The target was a bacterial protein of the BolA/IbaG family, which is associated with iron-sulfur metabolism.

Target sequence: MKLCDQIQKALEAHFKTVLIRDERGDGHFVQVVCVDDIFNGQSLVARSRGINKVVLPWQEKVHAWSVKGFTFDEWERKKDTFEYQQYQHYPKY

Starting sequence of the 92-residue minibinder: SEEREYLRELLKQARKIARSFERYAKKQKDPAPLYRSVRELRSIIREAERLLRRGRPPTKRELKRLLRRIKRIVKKNPEVPGPFVFVEMFDD

Computed backbone of the complex, before any changes:
Amino acid sequence: MKLCDQIQKALEAHFKTVLIRDERGDGHFVQVVCVDDIFNGQSLVARSRGINKVVLPWQEKVHAWSVKGFTFDEWERKKDTFEYQQYQHYPKY
Amino acid sequence: SEEREYLRELLKQARKIARSFERYAKKQKDPAPLYRSVRELRSIIREAERLLRRGRPPTKRELKRLLRRIKRIVKKNPEVPGPFVFVEMFDD
Repeated sequence: MKLCDQIQKALEAHFKTVLIRDERGDGHFVQVVCVDDIFNGQSLVARSRGINKVVLPWQEKVHAWSVKGFTFDEWERKKDTFEYQQYQHYPKY
Repeated sequence: SEEREYLRELLKQARKIARSFERYAKKQKDPAPLYRSVRELRSIIREAERLLRRGRPPTKRELKRLLRRIKRIVKKNPEVPGPFVFVEMFDD
């Protein structure tokens, strides 16, 4: 199983929508987007700490991480932009 | 403010990155490019410290510029030991 698939599955146990991107295709820079209304009332830093806690087992395998947490309202404004159309995700039931 | 909280976190990460670059540079046959990156990181750190002391919070544009500069340095030097974690700044 690819590294990003493992990370995505772990995050999907905690957040409703997860998108992940291996920016260079070599596993050195991983971009993570999590969307969940649990982020309401949390600062960007607080949201990132929640995400980082879940990905901790994989952190040492990746040179650099970029993490973003959105509420669904925020995500509606971002999801159709070029930046976010290039992420991978698994559907939720 | 949330902008000040973000800048404090960014500053913490920038200092960590600078230390990692310095440590790695000491081990290299030609450390000059890495020391140039350390000097730029120190300049970013000084700018971040100045923004924290300012009476008004940093703007999102100022924060994105600092983040972009740091990320560029890290991406150009994948051999420097990580992991380096970035909290992304985005507009509402």

The site combined an exposed strand edge with neighbouring helices and loops. Binder residues 84 to 88 paired through their backbone with target His63, Trp65 and Val67, while the binder's first helix lay against target Ser43 to Val45. All structures and binding outcomes here came from computation, and none was measured. Each mutant was compared with its parent, the best design up to that point, and a swap was kept only if it ranked better.

The first swap changed binder glutamate 2 to aspartate. In the first helix, Glu2 had rested on target Ser43 and hydrogen-bonded to the backbone of Leu44. The mutant ranked about level with the parent. Asp2 only grazed Ser43, suggesting that the longer side chain's contacts contributed little.

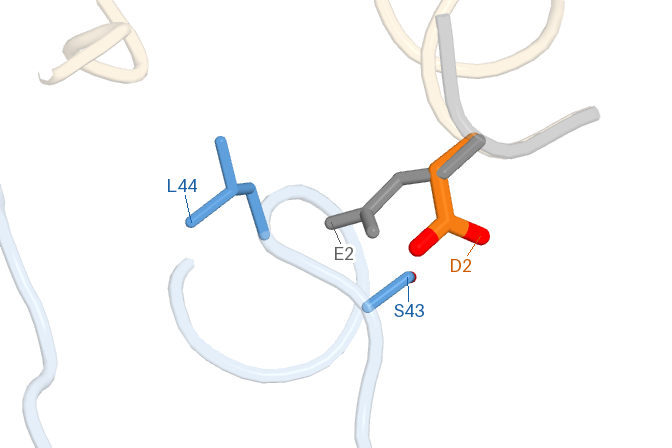
Binder glutamate 2 to aspartate, with the old side chain in gray, the new one in orange, and target Ser43 and Leu44 in blue. Throughout, dashed lines are the polar contacts of just the one model drawn; the discussion ignores those that don't recur across predictions.

Further along that helix, glutamate 9, which lay against target Val45, was changed to leucine. Predicted affinity decreased. Leu9 still touched Val45, so the contacts did not explain the loss, though an acid may better suit a position near target Arg49.

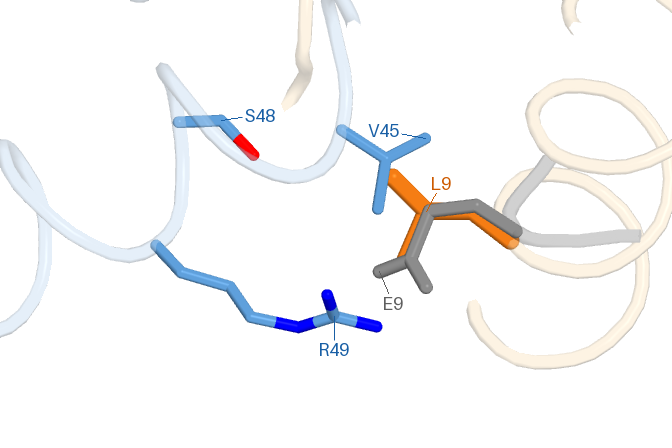
Binder glutamate 9 to leucine, beside target Val45, Ser48 and Arg49.

Swapping arginine 54 to glutamate reversed a charge in a binder loop that had no lasting contact with the target. Predicted affinity was essentially unchanged. Glu54 made no lasting contact either, and was probably too distant to matter.

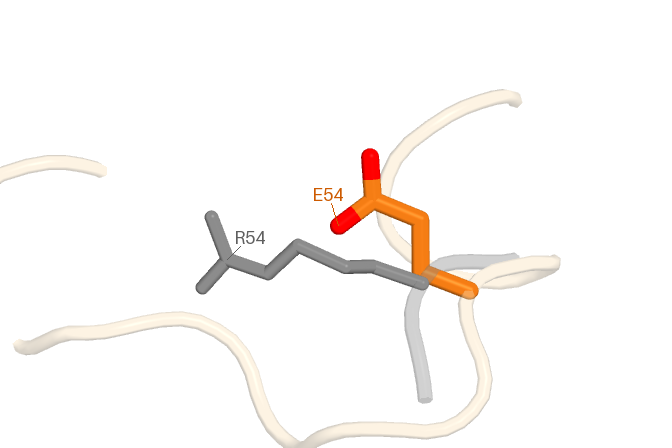
Binder arginine 54 to glutamate, with no target residue near enough to draw.

Just past the binder's strand, glutamate 88 was changed to tryptophan. Glu88 had hydrogen-bonded to target Ser66, leaned on Lys68 and paired with the Val67 backbone. This mutant ranked worse. Trp88 kept the pairing and reached the target's Gln31 and Tyr87, but lost the Ser66 hydrogen bond. Nearby, binder Phe90 left target Phe70, while binder Asp91 gained a salt bridge to Lys68 but approached the like-charged Glu83. The added contacts apparently did not make up for the lost bond and rearranged tail.

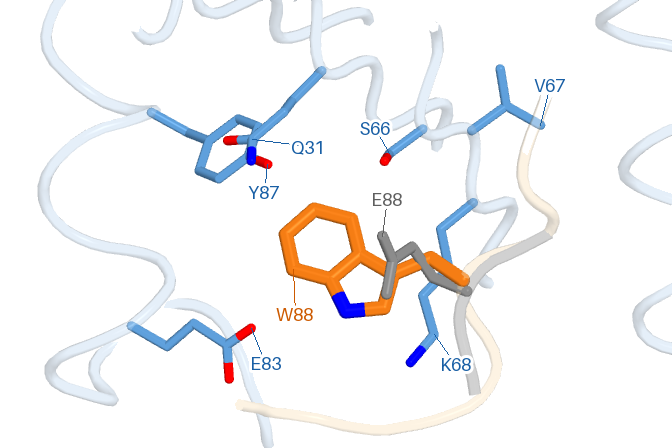
Binder glutamate 88 to tryptophan, among target Gln31, Ser66, Lys68 and Tyr87.

Within the strand, binder valine 87, which sat against target Leu44 and Ser48, was changed to proline. The swap was predicted to be damaging. Pro87 only skimmed target Ser48 and Val67. Proline lacks a backbone NH and restricts backbone angles, so strain in the strand may have compounded the lost packing.

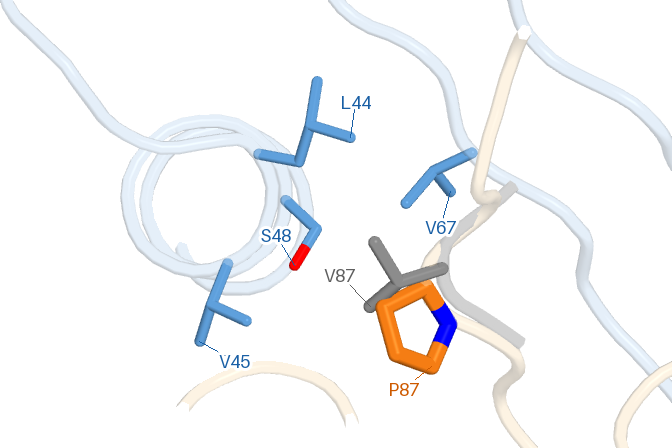
Binder valine 87 to proline, near target Leu44, Ser48 and Val67.

Binder proline 83 to arginine altered the residue leading into the strand, which had rested on target Gln59 and Glu60. The mutant ranked worse, even though Arg83 hydrogen-bonded to both residues' backbones and formed a salt bridge with Glu60. The contacts did not account for this; perhaps proline's rigidity had helped position the strand.

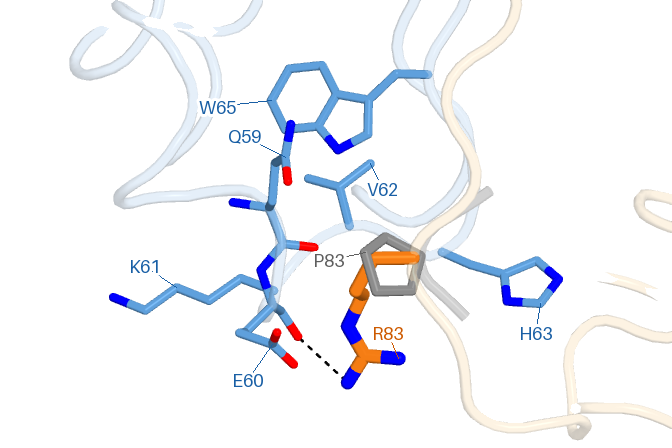
Binder proline 83 to arginine, beside target Gln59, Glu60 and His63.

Next came binder valine 87 to tyrosine, replacing the small branched side chain that touched target Leu44 and Ser48. Predicted affinity increased, and this mutant became the parent. Tyr87 spread across target Val45, Ser48, Arg49, Asn52 and Val67. Elsewhere, binder Tyr6, Val85 and Phe90 gained contacts with target Val45, Gln59 and Lys68, respectively. The ring probably filled space between the target's helix and strand that valine could not reach.

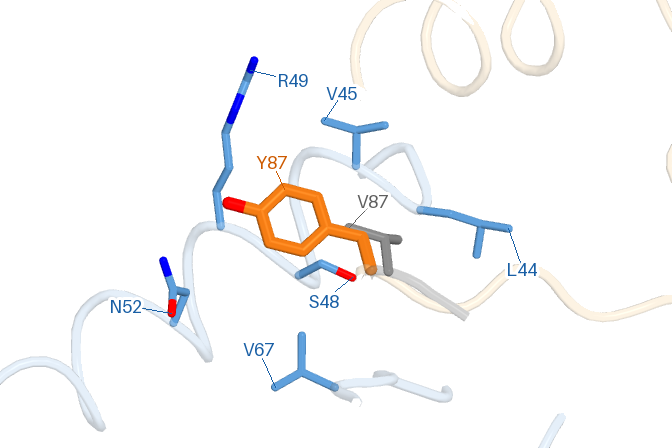
Binder valine 87 to tyrosine, among target Val45, Ser48, Arg49, Asn52 and Val67.

In the binder's tail, phenylalanine 90 was changed to tyrosine. Its ring had nestled against target Leu44, Lys68, Phe70 and Glu74. The swap was predicted to be tolerated, without a gain. Tyr90 hydrogen-bonded to the backbone of target Gly69 but no longer touched Glu74, plausibly an even trade.

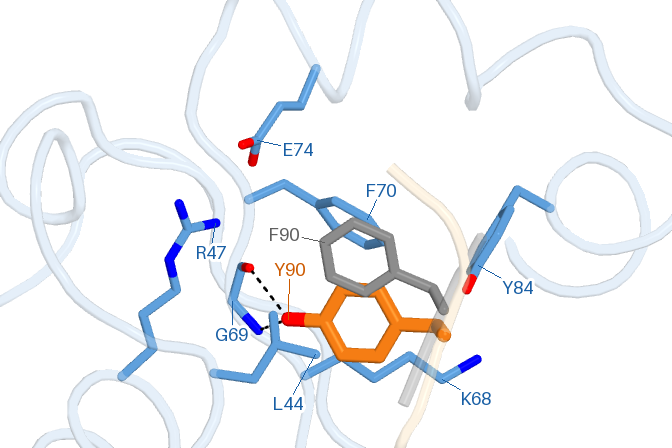
Binder phenylalanine 90 to tyrosine, near target Leu44, Lys68, Gly69 and Phe70.

Binder tyrosine 87, spanning the target's helix from Val45 to Asn52 and reaching Val67, was then changed to asparagine. Predicted affinity decreased. Asn87 retained only Ser48, suggesting that a short polar side chain could not replace the ring's broad surface.

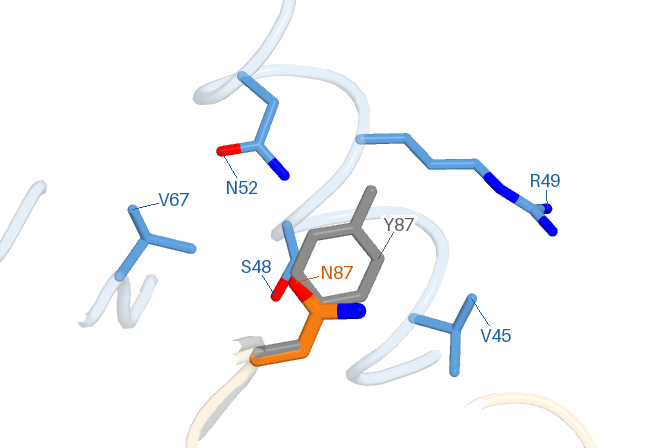
Binder tyrosine 87 to asparagine, with target Val45, Ser48, Arg49, Asn52 and Val67.

Back in the binder's first helix, glutamate 2 to phenylalanine replaced the residue that touched target Ser43 and bonded to the Leu44 backbone. It ranked worse than the parent. Phe2 lay against both residues without the hydrogen bond, and binder Phe90 lost touch with target Lys68. Since aspartate had given up the same bond harmlessly, the likelier cause was the missing charge or the bulky ring.

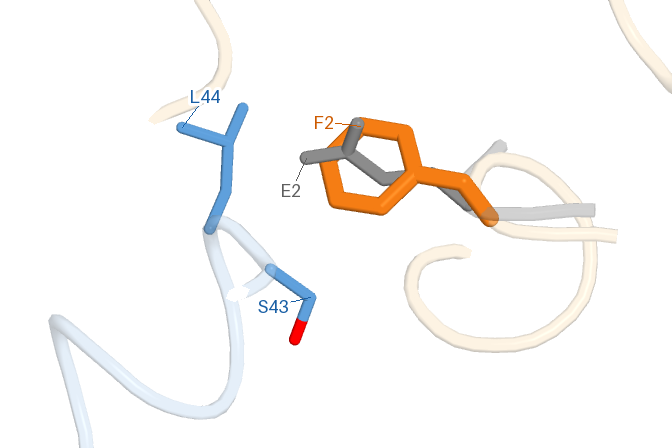
Binder glutamate 2 to phenylalanine, beside target Ser43 and Leu44.

Methionine 89, a binder tail residue resting on target Leu44, was changed to glycine. This was predicted to be advantageous, and Gly89 joined Tyr87 in the parent. The glycine hardly met the target, but binder Tyr6 now reached Leu44, and the backbone of binder Phe90 hydrogen-bonded to target Lys78. Binder Glu88 and Phe90 lost some packing, and Asp91 moved near target Glu74. Removing the side chain may have made room for Tyr6 and let the tail settle differently.

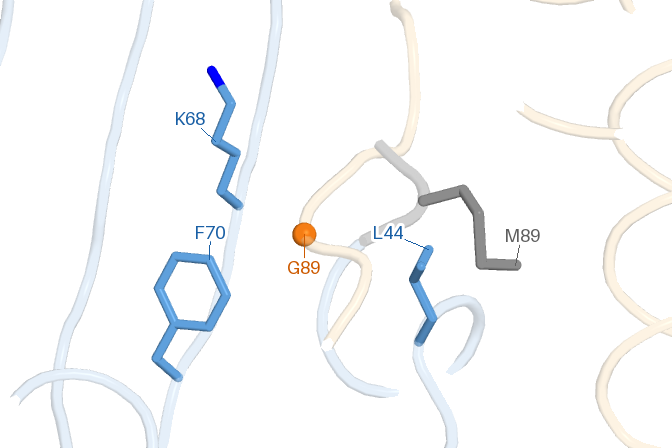
Binder methionine 89 to glycine, with the old binder overlaid on the new pose near target Leu44, Lys68 and Phe70.

In the binder's third helix, lysine 75 was changed to glutamate. Lys75 had formed a salt bridge with target Glu23, made a backbone hydrogen bond to Arg24 and touched Phe29. The ranking stayed about the same. Glu75 kept the Phe29 contact but lost both polar links and sat near the like-charged Glu23. Those links probably contributed little, as is common where water screens charges.

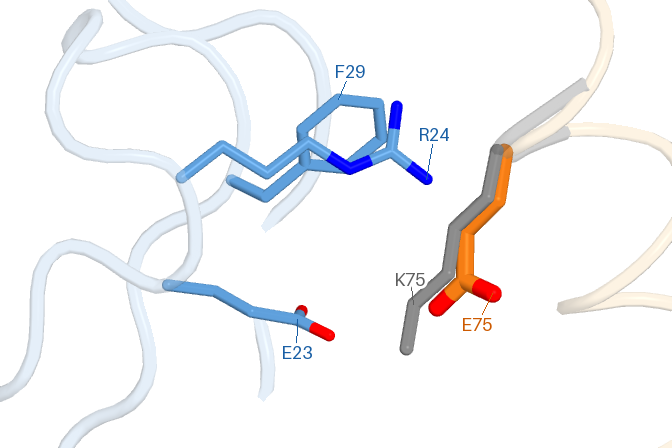
Binder lysine 75 to glutamate, near target Glu23, Arg24 and Phe29.

Binder aspartate 91, which lay against target Glu74 and formed a salt bridge with Arg77, was changed to methionine. Predicted affinity decreased. Met91 found no stable partner, and binder Phe90 lost its hydrogen bond to target Lys78. A nonpolar side chain seemed unable to hold the tail on this charged patch.

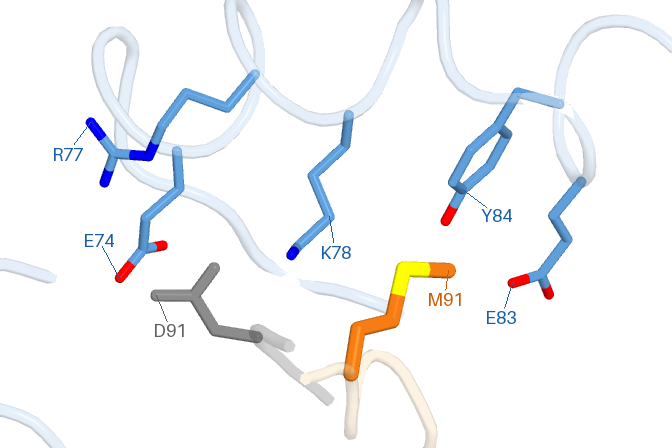
Binder aspartate 91 to methionine, with target Glu74, Arg77 and Lys78.

Tyrosine 6 to tryptophan enlarged a ring in the binder's first helix that covered target Leu44 and Val45. The mutant ranked worse. Trp6 touched the same pair, but binder Asp91 lost its packing against target Glu74 and its salt bridge with Arg77. The larger ring may have displaced the tail.

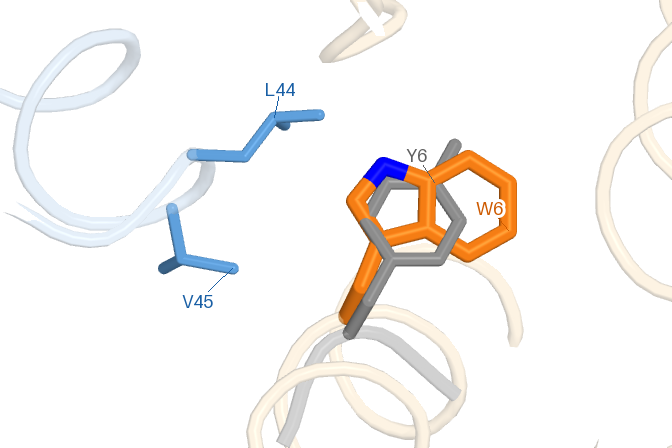
Binder tyrosine 6 to tryptophan, beside target Leu44 and Val45.

Binder aspartate 91 to lysine reversed the charge that sat beside target Glu74 and paired with Arg77. Predicted affinity held roughly steady. Lys91 stayed against Glu74 and made a backbone hydrogen bond to target Lys78, though it approached the like-charged Arg47. Taken with the methionine mutant, this suggested that staying on the patch mattered more than the sign of the charge.

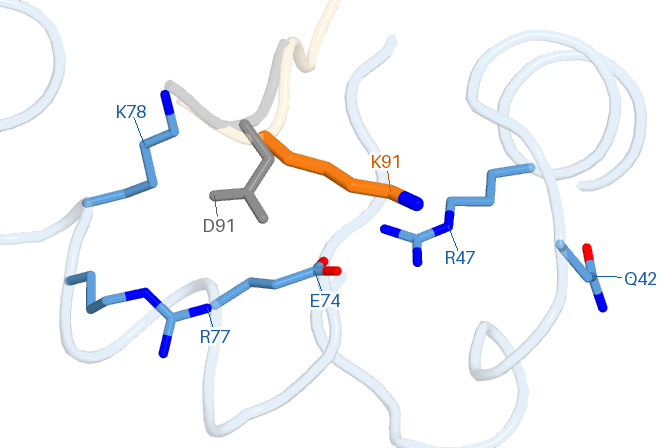
Binder aspartate 91 to lysine, among target Arg47, Glu74, Arg77 and Lys78.

Binder tyrosine 87, which in this parent touched target Val45, Ser48, Arg49 and Val67, was changed to glutamate. The swap was predicted to be damaging. Glu87 touched only Ser48 and formed no salt bridge with Arg49, while binder Glu5 lost its hydrogen bond to target Ser43. As with asparagine, the missing ring surface was the likely cause.

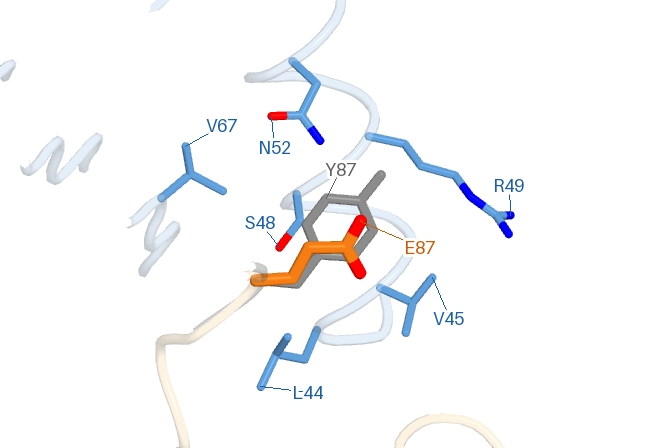
Binder tyrosine 87 to glutamate, near target Val45, Ser48, Arg49 and Val67.

The best design overall carried valine 87 to tyrosine and methionine 89 to glycine. It ranked far better than the start, and its interface was predicted with confidence.

Final sequence: SEEREYLRELLKQARKIARSFERYAKKQKDPAPLYRSVRELRSIIREAERLLRRGRPPTKRELKRLLRRIKRIVKKNPEVPGPFVFYEGFDD

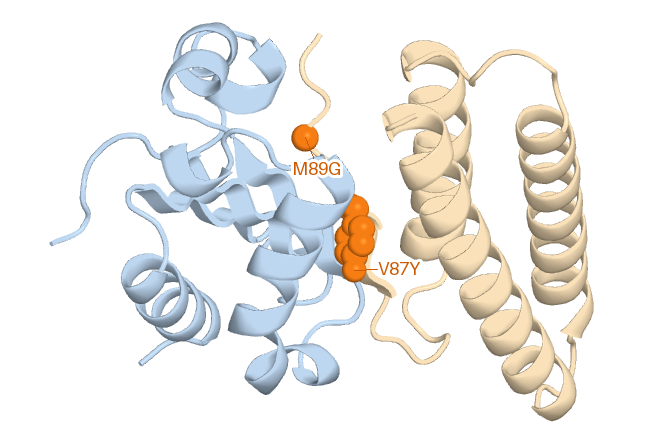
The final complex, with the target in pale blue, the binder in pale orange and side chains that differ from the start as orange spheres.

For this target, the predictions favored a binder strand paired with target His63, Trp65 and Val67, carrying a large aromatic side chain at 87 to cover the adjacent helix. Around that strand, they preferred proline at binder position 83, glutamate at 88 and glycine at 89, followed by phenylalanine or tyrosine at 90 and a charged residue of either sign at 91. In the binder's first helix, they favored acids at 2 and 9 and tyrosine at 6, while charge at 54 and 75 elsewhere made little difference. They argued against proline or ringless polar residues at 87, arginine at 83, tryptophan at 6 or 88, and nonpolar replacements at 2, 9 or 91.